Side-chain swaps in an antibody Fv against a Mycolicibacterium DUF1918 protein

The starting antibody covered a mixed surface on this DUF1918 domain-containing protein: a hydrophobic patch of strands and a cysteine-bearing loop, several aspartates, and an arginine and tyrosine near the N-terminus. All structures and binding effects here were computed, not measured.

Target: MKERRYNGFEYIDVEDYEIGDRVIARYDAHLGPGKIVDVRDVCGVDLYIVKFDDPGRADGGYTDDALKRARTAGG

Starting Fv: VH: EVQLVQSGAEVKKPGDSLKISCKGSGYFSSSEYIGWVRQKPGKGLEWMGIIRPSRSNTRYSPSSLGQVSISVDKSISTAYLQWSSLKASDTAMYYCARMILGGPSPYSSLLFDYWGQGTLVTVSS VL: QSVLTQPPSVSAAPGQKVTISCSGSNSNIGSFSVSWYQQLPETAPKLLIYENNKRPSGIPDRFSGSKSGTSATLGITGLQTGDEADYYCGTDDSSLKAEVFGTGTKVTVL

In silico complex, binder last:
């Protein structure tokens, strides 16, 4: 499900994510794309665990508003 | 800048109902989380629960579940903590605070980065 | 009872260092990052340390945090009378499905 949210300075598209989805860290795009490998419940807040494609990158944990979908290469 | 302003001190009797408020500055963002923390006289901090205003979903601590109600009115950027029947043991300072995840880590925990000034609730016969 | 245990009090002379321990378990400190809060007398708590060892803007570097295993430590160097406060560790607990705070430590400057 998509939702537009105001993050304090702009409206962004906030999506519902699932394990397996390909994503980019919205505010750290230099980390490159990755894949959601787990979702943890932190007292009612979903924390999405991302394994980045670059093997030199440590895994990350993100809320839904800190992610965006990775672009599909070439069509 | 986040600011949380709480309603004033309350003096109540056992059995009274009560609803205290926590008003956020500016637009009460749908992506912010609001938590409630109590501190009984001479005691430490105790988390009571969290609400995500955008979805009005809540999680309560085991000790608070069924004892209080957390709600939000997004139109006035205000979160509430509510009792239907106060007990003397509810005497405490009640804080609201913004809760966020601390960073982009698989081990991130929720933290309380901005706190209201507190609402003192005294319940005595 | 809190699942995060802190010493009830610590004290030292001005300019000295104190450390405050926070002892937990695999379900809390062992699995989640730790935050620390300062509560000055008659005031609301304030975030002091987050993500084990990071300081928010405005917190001087004489405050430091660390985590090892199921324990966390807050360090305060250059102790000043303005540091007299209660200090709490905080983190998530997966077994309780709750945020938990430590039992609190009163710092006294002698």
């Amino acid at each position: 499900m998509k939702e537009r949210r105001y993050n304090g300075f702009e409206y962004i598209d906030v999506e519902d994510y699932e394990i397996g989805d390909r994503v980019i860290a919205r505010y750290d795009a230099h980390l490159g794309p990755g894949k959601i490998v787990d979702v943890r419940d932190v007292c009612g807040v979903d924390l999405y665990i991302v394994k980045f494609d670059d093997p030199g990158r440590a895994d990350g944990g993100y809320t839904d508003d800190a992610l965006k979908r990775a672009r599909t290469a070439g069509g | 800048e986040v600011q949380l302003v709480q309603s004033g001190a309350e003096v109540k009797k056992p059995g009274d109902s009560l609803k205290i408020s926590c008003k956020g500055s500016g637009y009460f963002s749908s992506s912010e989380y609001i938590g409630w923390v109590r501190q009984k006289p001479g005691k430490g901090l105790e988390w009571m629960g969290i609400i995500r205003p955008s979805r009005s979903n809540t999680r309560y601590s085991p000790s608070s579940l069924g004892q209080v109600s957390i709600s939000v009115d997004k139109s006035i950027s205000t979160a509430y903590l509510q009792w239907s029947s106060l007990k003397a043991s509810d005497t405490a300072m009640y804080y609201c605070a913004r809760m966020i995840l601390g960073g982009p880590s698989p081990y991130s925990s929720l933290l309380f980065d901005y706190w209201g000034q507190g609402t003192l609730v005294t319940v005595s016969s | 009872q809190s699942v995060l245990t802190q010493p009830p009090s610590v004290s030292a002379a001005p300019g000295q260092k104190v450390t405050i321990s926070c002892s937990g378990s695999n379900s809390n400190i062992g699995s989640f990052s730790v935050s620390w809060y300062q509560q000055l007398p008659e005031t609301a708590p304030k975030l002091l340390i987050y993500e084990n060892n990071k300081r928010p803007s405005g917190i001087p570097d004489r405050f430091s945090g660390s985590k090892s295993g199921t324990s966390a430590t807050l360090g305060i160097t250059g102790l000043q009378t303005g540091d007299e406060a209660d200090y709490y560790c905080g983190t998530d607990d997966s077994s309780l499905k709750a945020e938990v705070f430590g039992t609190g430590t009163k710092v006294t400057v002698l």

Numbering is sequential along each chain. Binder residues carry VH or VL, and all others are the target's. Each round was compared with the incumbent, the best design up to then.

Round 1. On this prediction, VL Glu99Ser in CDR-L3 strengthened binding. The glutamate had only grazed target Cys43, whereas serine packed against it, as VH Ile50 and VH Leu110 now did too. A smaller, uncharged side chain probably let the cysteine settle closer. The swap was kept.

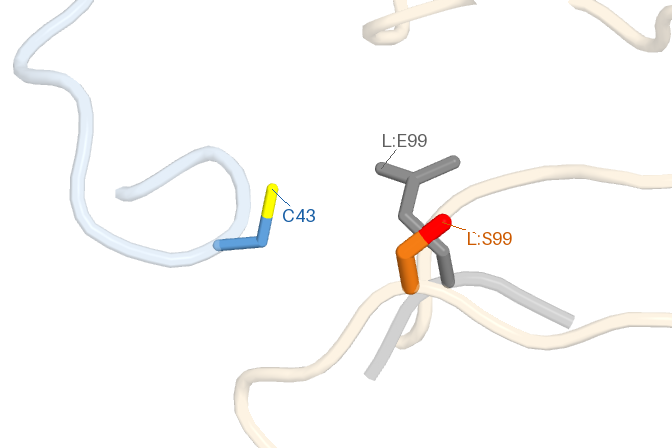
VL Glu99Ser beside target Cys43, with the old side chain gray, the new one orange and target residues blue. Only one of the repeated predictions is pictured each time, with dashes for its possible hydrogen bonds; the description keeps to bonds found in a majority of the models.

Round 2. The expected effect of VH Arg55Thr with VH Leu101Phe was beneficial. In CDR-H2, threonine gave up salt bridges to Glu3 and Asp16 but still packed on Arg5, without the like charge. In CDR-H3, leucine had reached only Leu47, while the larger phenylalanine spanned Val42, Val45, Leu47 and Thr63. VL Asp92 also gained a hydrogen bond to the Cys43 backbone. Both swaps were carried forward, their separate contributions unknown.

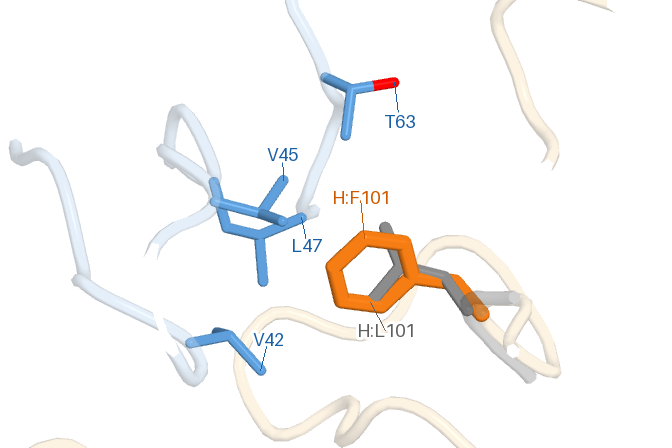
VH Leu101Phe with target Val42, Val45, Leu47 and Thr63.

Round 3. As I read the prediction, VH Leu110Phe was a non-event for binding. Either CDR-H3 side chain covered Val42, Cys43 and Val45. VL Phe32 gained contact with Val42, but VL Ser99 slipped off Cys43 and the VL Asp92 hydrogen bond disappeared. The incumbent stayed.

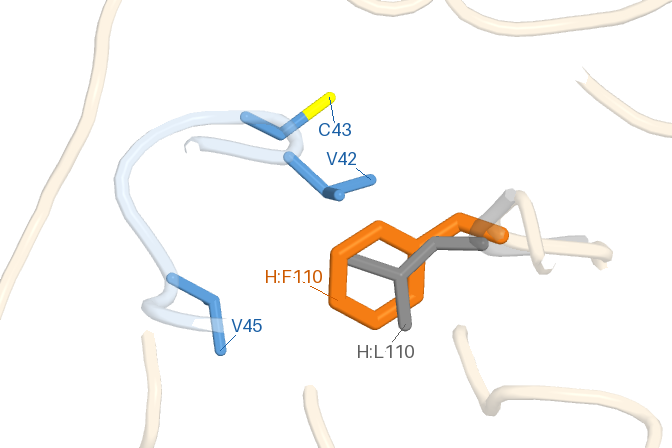
VH Leu110Phe with target Val42, Cys43 and Val45.

Round 4. Together, VH Arg59Phe and VL Ser31Tyr weakened predicted binding. The CDR-H2 phenylalanine still lay against Cys43 and Gly44 but could not replace the salt bridge to Asp41. The CDR-L1 tyrosine packed on and hydrogen-bonded to Arg40, previously held through serine's backbone. Other contacts with Cys43 and Val45 vanished, suggesting that added bulk disturbed the fit. Neither swap was kept.

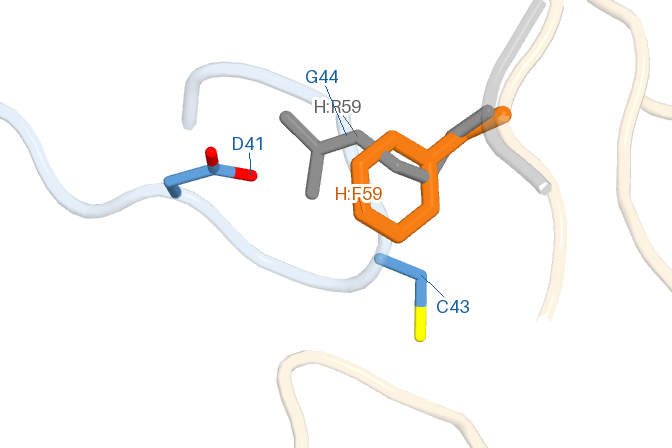
VH Arg59Phe with target Asp41, Cys43 and Gly44.

Round 5. The computed effect of VL Asp92Lys was severely detrimental. The CDR-L3 aspartate had packed on Val42 and Cys43 and accepted a hydrogen bond from the latter's backbone, which lysine's side chain cannot do. The variant yielded no reliable bound structure, so its contacts were unknown, and it was dropped.

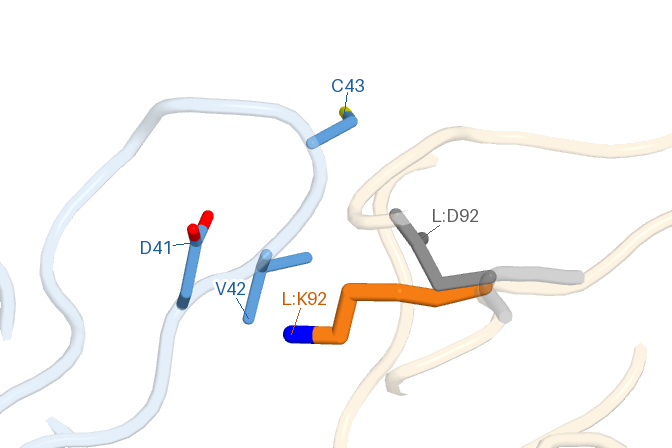
VL Asp92Lys, laid onto the incumbent's pose, with target Asp41, Val42 and Cys43.

Round 6. VH Ser31Gly came out as neither gain nor loss for predicted binding. This CDR-H1 position bonded to Asp65 through its backbone, which glycine did equally, although VH Ser29 lost touch with Tyr6. Serine was retained.

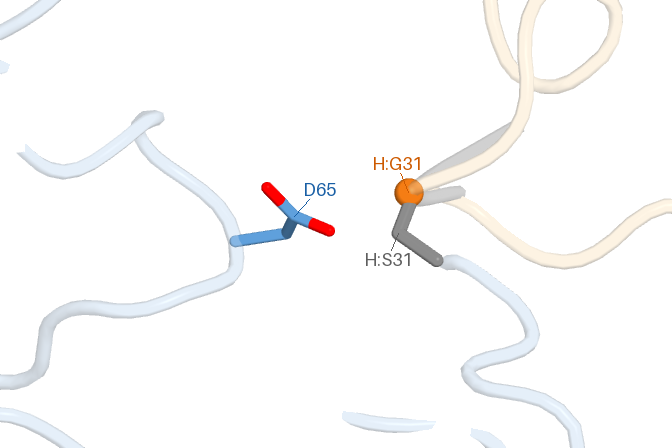
VH Ser31Gly beside target Asp65.

Round 7. In the model, VH Arg59Asn made binding no different. Asparagine preserved the packing on Cys43 and Gly44 and traded the Asp41 salt bridge for a hydrogen bond to the Cys43 backbone. The bridge therefore looked replaceable, though the incumbent stood.

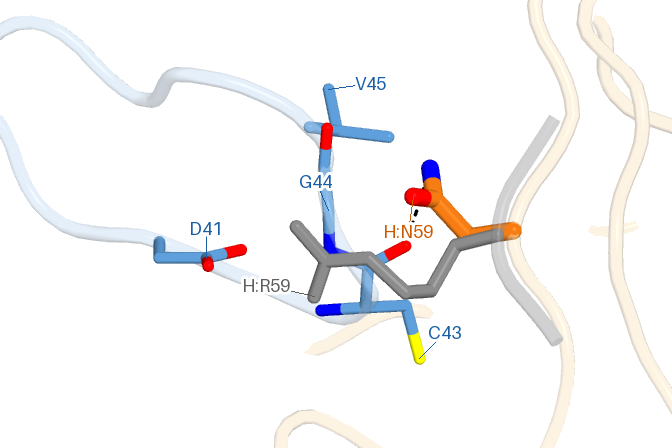
VH Arg59Asn with target Asp41, Cys43, Gly44 and Val45.

Round 8. The effect of VH Ser29Tyr plus VH Ser30Asn on predicted affinity was detrimental. Tyrosine left Tyr6 and Asn7 for Gly8. VH Ser30 had packed on Arg5 and hydrogen-bonded to Asp65 and the Tyr6 backbone, whereas asparagine only brushed Tyr6 and Asn7. The larger pair apparently loosened CDR-H1, and both were discarded.

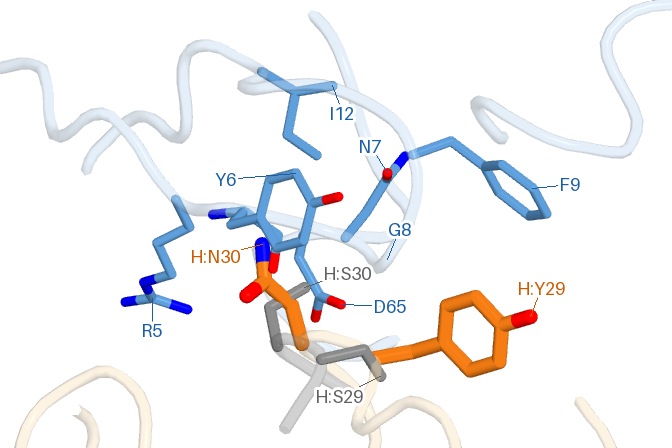
VH Ser29Tyr and VH Ser30Asn with target residues including Arg5, Tyr6, Asn7, Gly8 and Asp65.

Round 9. By my reading, VH Tyr107Phe was a large loss for modelled binding and was rejected. The CDR-H3 tyrosine had scarcely reached Arg40, and phenylalanine made no consistent contact. VH Pro104 lost its backbone bond to Gly61, and CDR-H2 lost packing on Arg5. The hydroxyl may have supported the loop's shape, but direct contacts did not explain the drop.

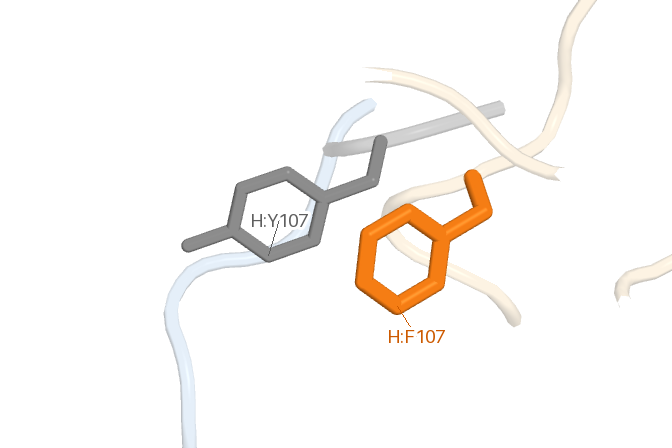
VH Tyr107Phe, with the incumbent laid onto the new pose and no target residue close enough to draw.

Round 10. On this prediction, VH Phe101Arg made binding much weaker. Arginine kept Leu47 and bonded to the Gly61 backbone, but abandoned Val42, Val45 and Thr63. A flexible, charged side chain was presumably a poor cover for this largely hydrophobic patch. Phenylalanine stayed.

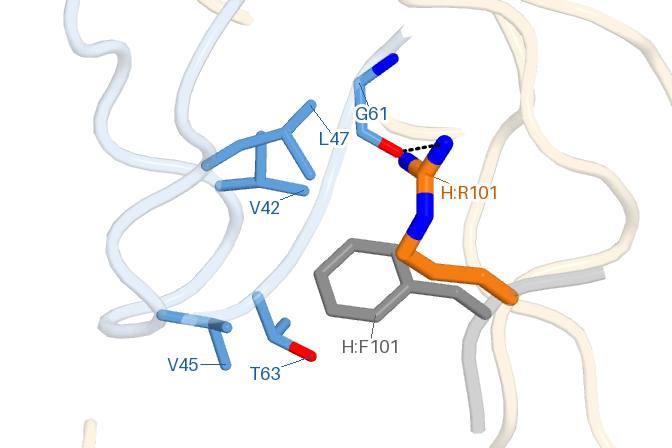
VH Phe101Arg with target Val42, Val45, Leu47, Gly61 and Thr63.

Round 11. The expected effect of VL Asp92Pro was strongly detrimental, and it was set aside. Proline touched Val42 but neither packed on nor bonded to Cys43, and VH Phe101 shifted from Leu47 to Cys43. With round 5, this suggested that a short hydrogen-bond acceptor suited the position. That bond was probably not the whole story, since round 3 had lost it without a net penalty.

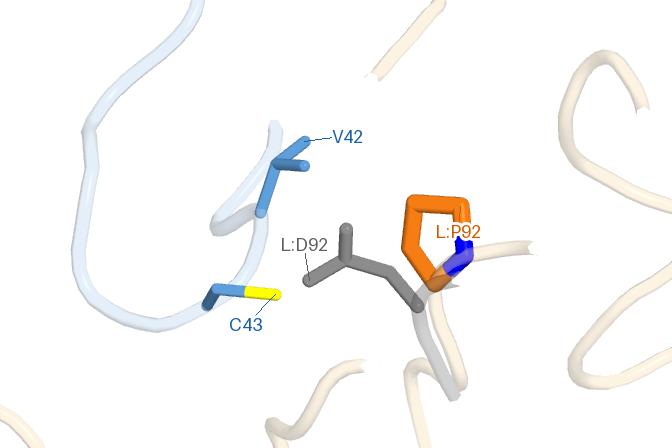
VL Asp92Pro with target Val42 and Cys43.

Round 12. I read VH Ser30Thr as a gain for predicted binding. Threonine kept the packing on Arg5 and Asp65 and the backbone pairing with Tyr6, while its hydroxyl bonded to Arg5 instead of Asp65 and the Tyr6 backbone. VH Ser31 lost its bond to Asp65. Threonine's branching may have steadied the strand-like pairing, and this design became the incumbent.

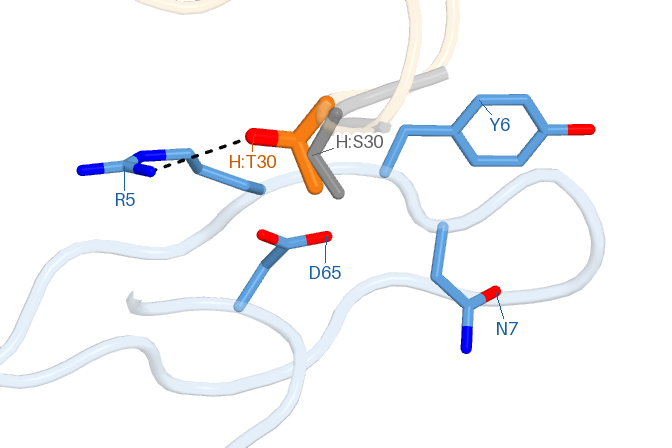
VH Ser30Thr with target Arg5, Tyr6, Asn7 and Asp65.

Round 13. As computed, VH Tyr27Ile left binding about the same. Isoleucine maintained this CDR-H1 position's packing on Tyr6 but lacked the hydrogen bond to Tyr11, which seemed dispensable. The swap was not adopted.

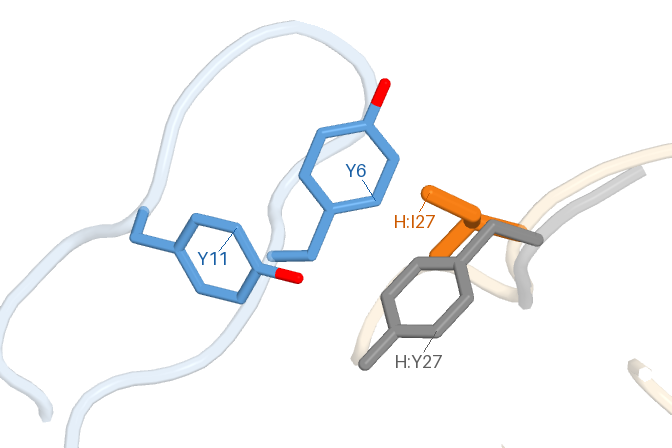
VH Tyr27Ile with target Tyr6 and Tyr11.

Round 14. For VH Arg52Gln, no real effect on affinity was expected. The CDR-H2 arginine had formed salt bridges with Asp64 and Asp65 while sitting near the like-charged Arg5, which glutamine merely skimmed. Lost attraction and relieved repulsion may have cancelled. The incumbent remained.

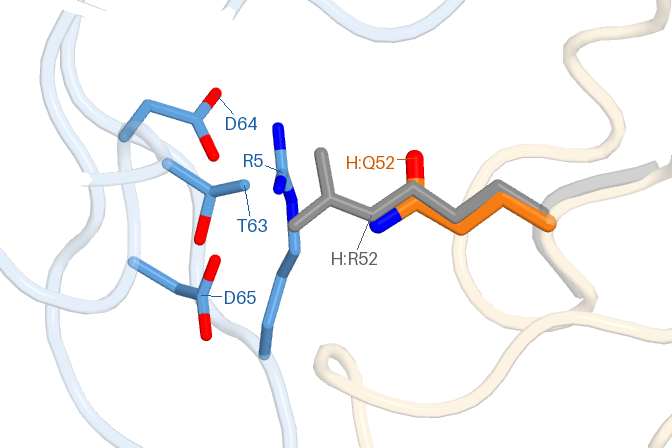
VH Arg52Gln with target Arg5, Thr63, Asp64 and Asp65.

Round 15. To my eye, VH Ser109Leu was a heavy loss for predicted binding. Serine had made only glancing contact with Val42, yet with leucine no dependable pose emerged. Crowding within CDR-H3 was possible, but the contacts could not establish it. Serine stayed.

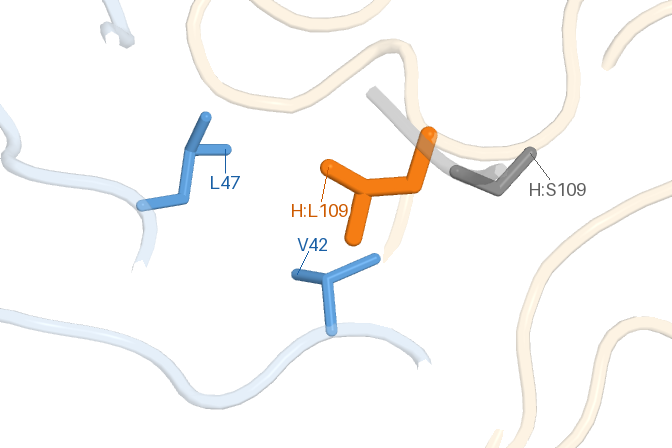
VH Ser109Leu with target Val42 and Leu47.

Round 16. Combined, VH Phe28Leu and VH Tyr33Gln made modelled binding far weaker. Leucine lost phenylalanine's faint contact with Tyr6, and glutamine still packed on Val45. Nearby, VH Ser29 left Tyr6 and Asn7, and VH Thr30 lost its Arg5 bond. Either ring might have been bracing CDR-H1, and both were retained.

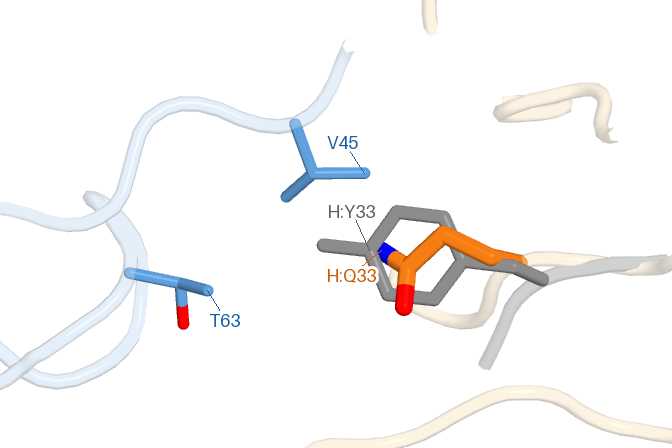
VH Tyr33Gln with target Val45 and Thr63.

Round 17. The predicted effect of VH Ser31Leu with VH Ser105Gly was sharply detrimental. Leucine moved from the edge of Asp65 onto target Tyr27, VH Thr30 switched its bond from Arg5 to Asp65, and VH Ser29 lost its packing. In CDR-H3, glycine only skirted Leu47, Gly60 and Gly61, as serine had. The pair was dropped.

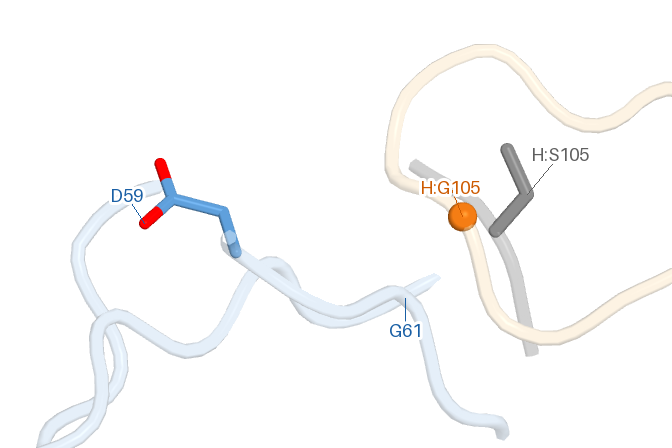
VH Ser105Gly, one of the paired swaps, with target Asp59 and Gly61.

Round 18. Alone, VH Ser105Gly proved a non-event for computed binding, with the same light contacts, and the incumbent held. This pointed to VH Ser31Leu as the likely cause of the previous loss, perhaps through bulk that displaced CDR-H1.

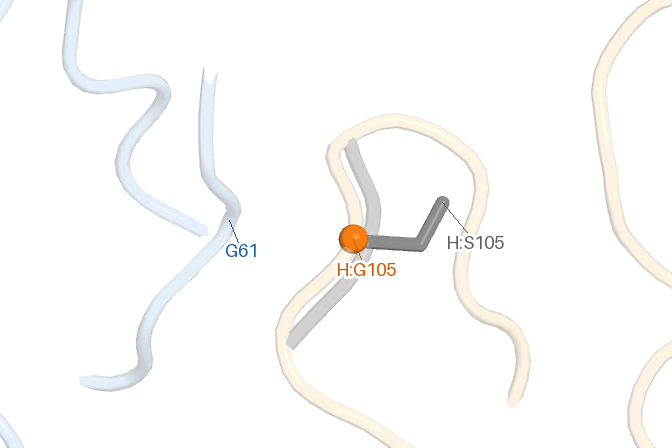
VH Ser105Gly beside target Gly61.

The best design was that of round 12, carrying VL Glu99Ser, VH Arg55Thr, VH Leu101Phe and VH Ser30Thr. It had a confidently modelled interface and was predicted to bind far better than the start.

Final Fv: VH: EVQLVQSGAEVKKPGDSLKISCKGSGYFSTSEYIGWVRQKPGKGLEWMGIIRPSTSNTRYSPSSLGQVSISVDKSISTAYLQWSSLKASDTAMYYCARMIFGGPSPYSSLLFDYWGQGTLVTVSS VL: QSVLTQPPSVSAAPGQKVTISCSGSNSNIGSFSVSWYQQLPETAPKLLIYENNKRPSGIPDRFSGSKSGTSATLGITGLQTGDEADYYCGTDDSSLKASVFGTGTKVTVL

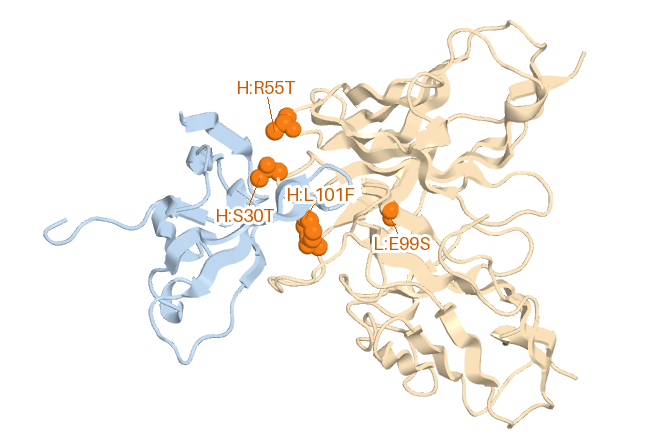
The final complex, with the target pale blue, the binder pale orange and side chains that differ from the start as orange spheres.

The predictions favored hydrophobic cover over target Val42, Val45 and Leu47, from phenylalanine at VH 101 and leucine or phenylalanine at VH 110. Around Cys43 they favored short polar side chains, serine at VL 99 and aspartate at VL 92. Along Arg5 to Asn7 they favored a compact CDR-H1, with threonine at VH 30 pairing with the Tyr6 backbone and serine or glycine at VH 31. VH Pro104 and VH Pro106, both untested, added backbone bonds to Gly61 and Arg40, while the salt bridges from VH 52 and VH 59 appeared optional. The predictions disfavored arginine over the hydrophobic patch, lysine or proline at VL 92, bulk at VH 109 and probably VH 31, and removing the VH Tyr107 hydroxyl or both rings at VH 28 and VH 33.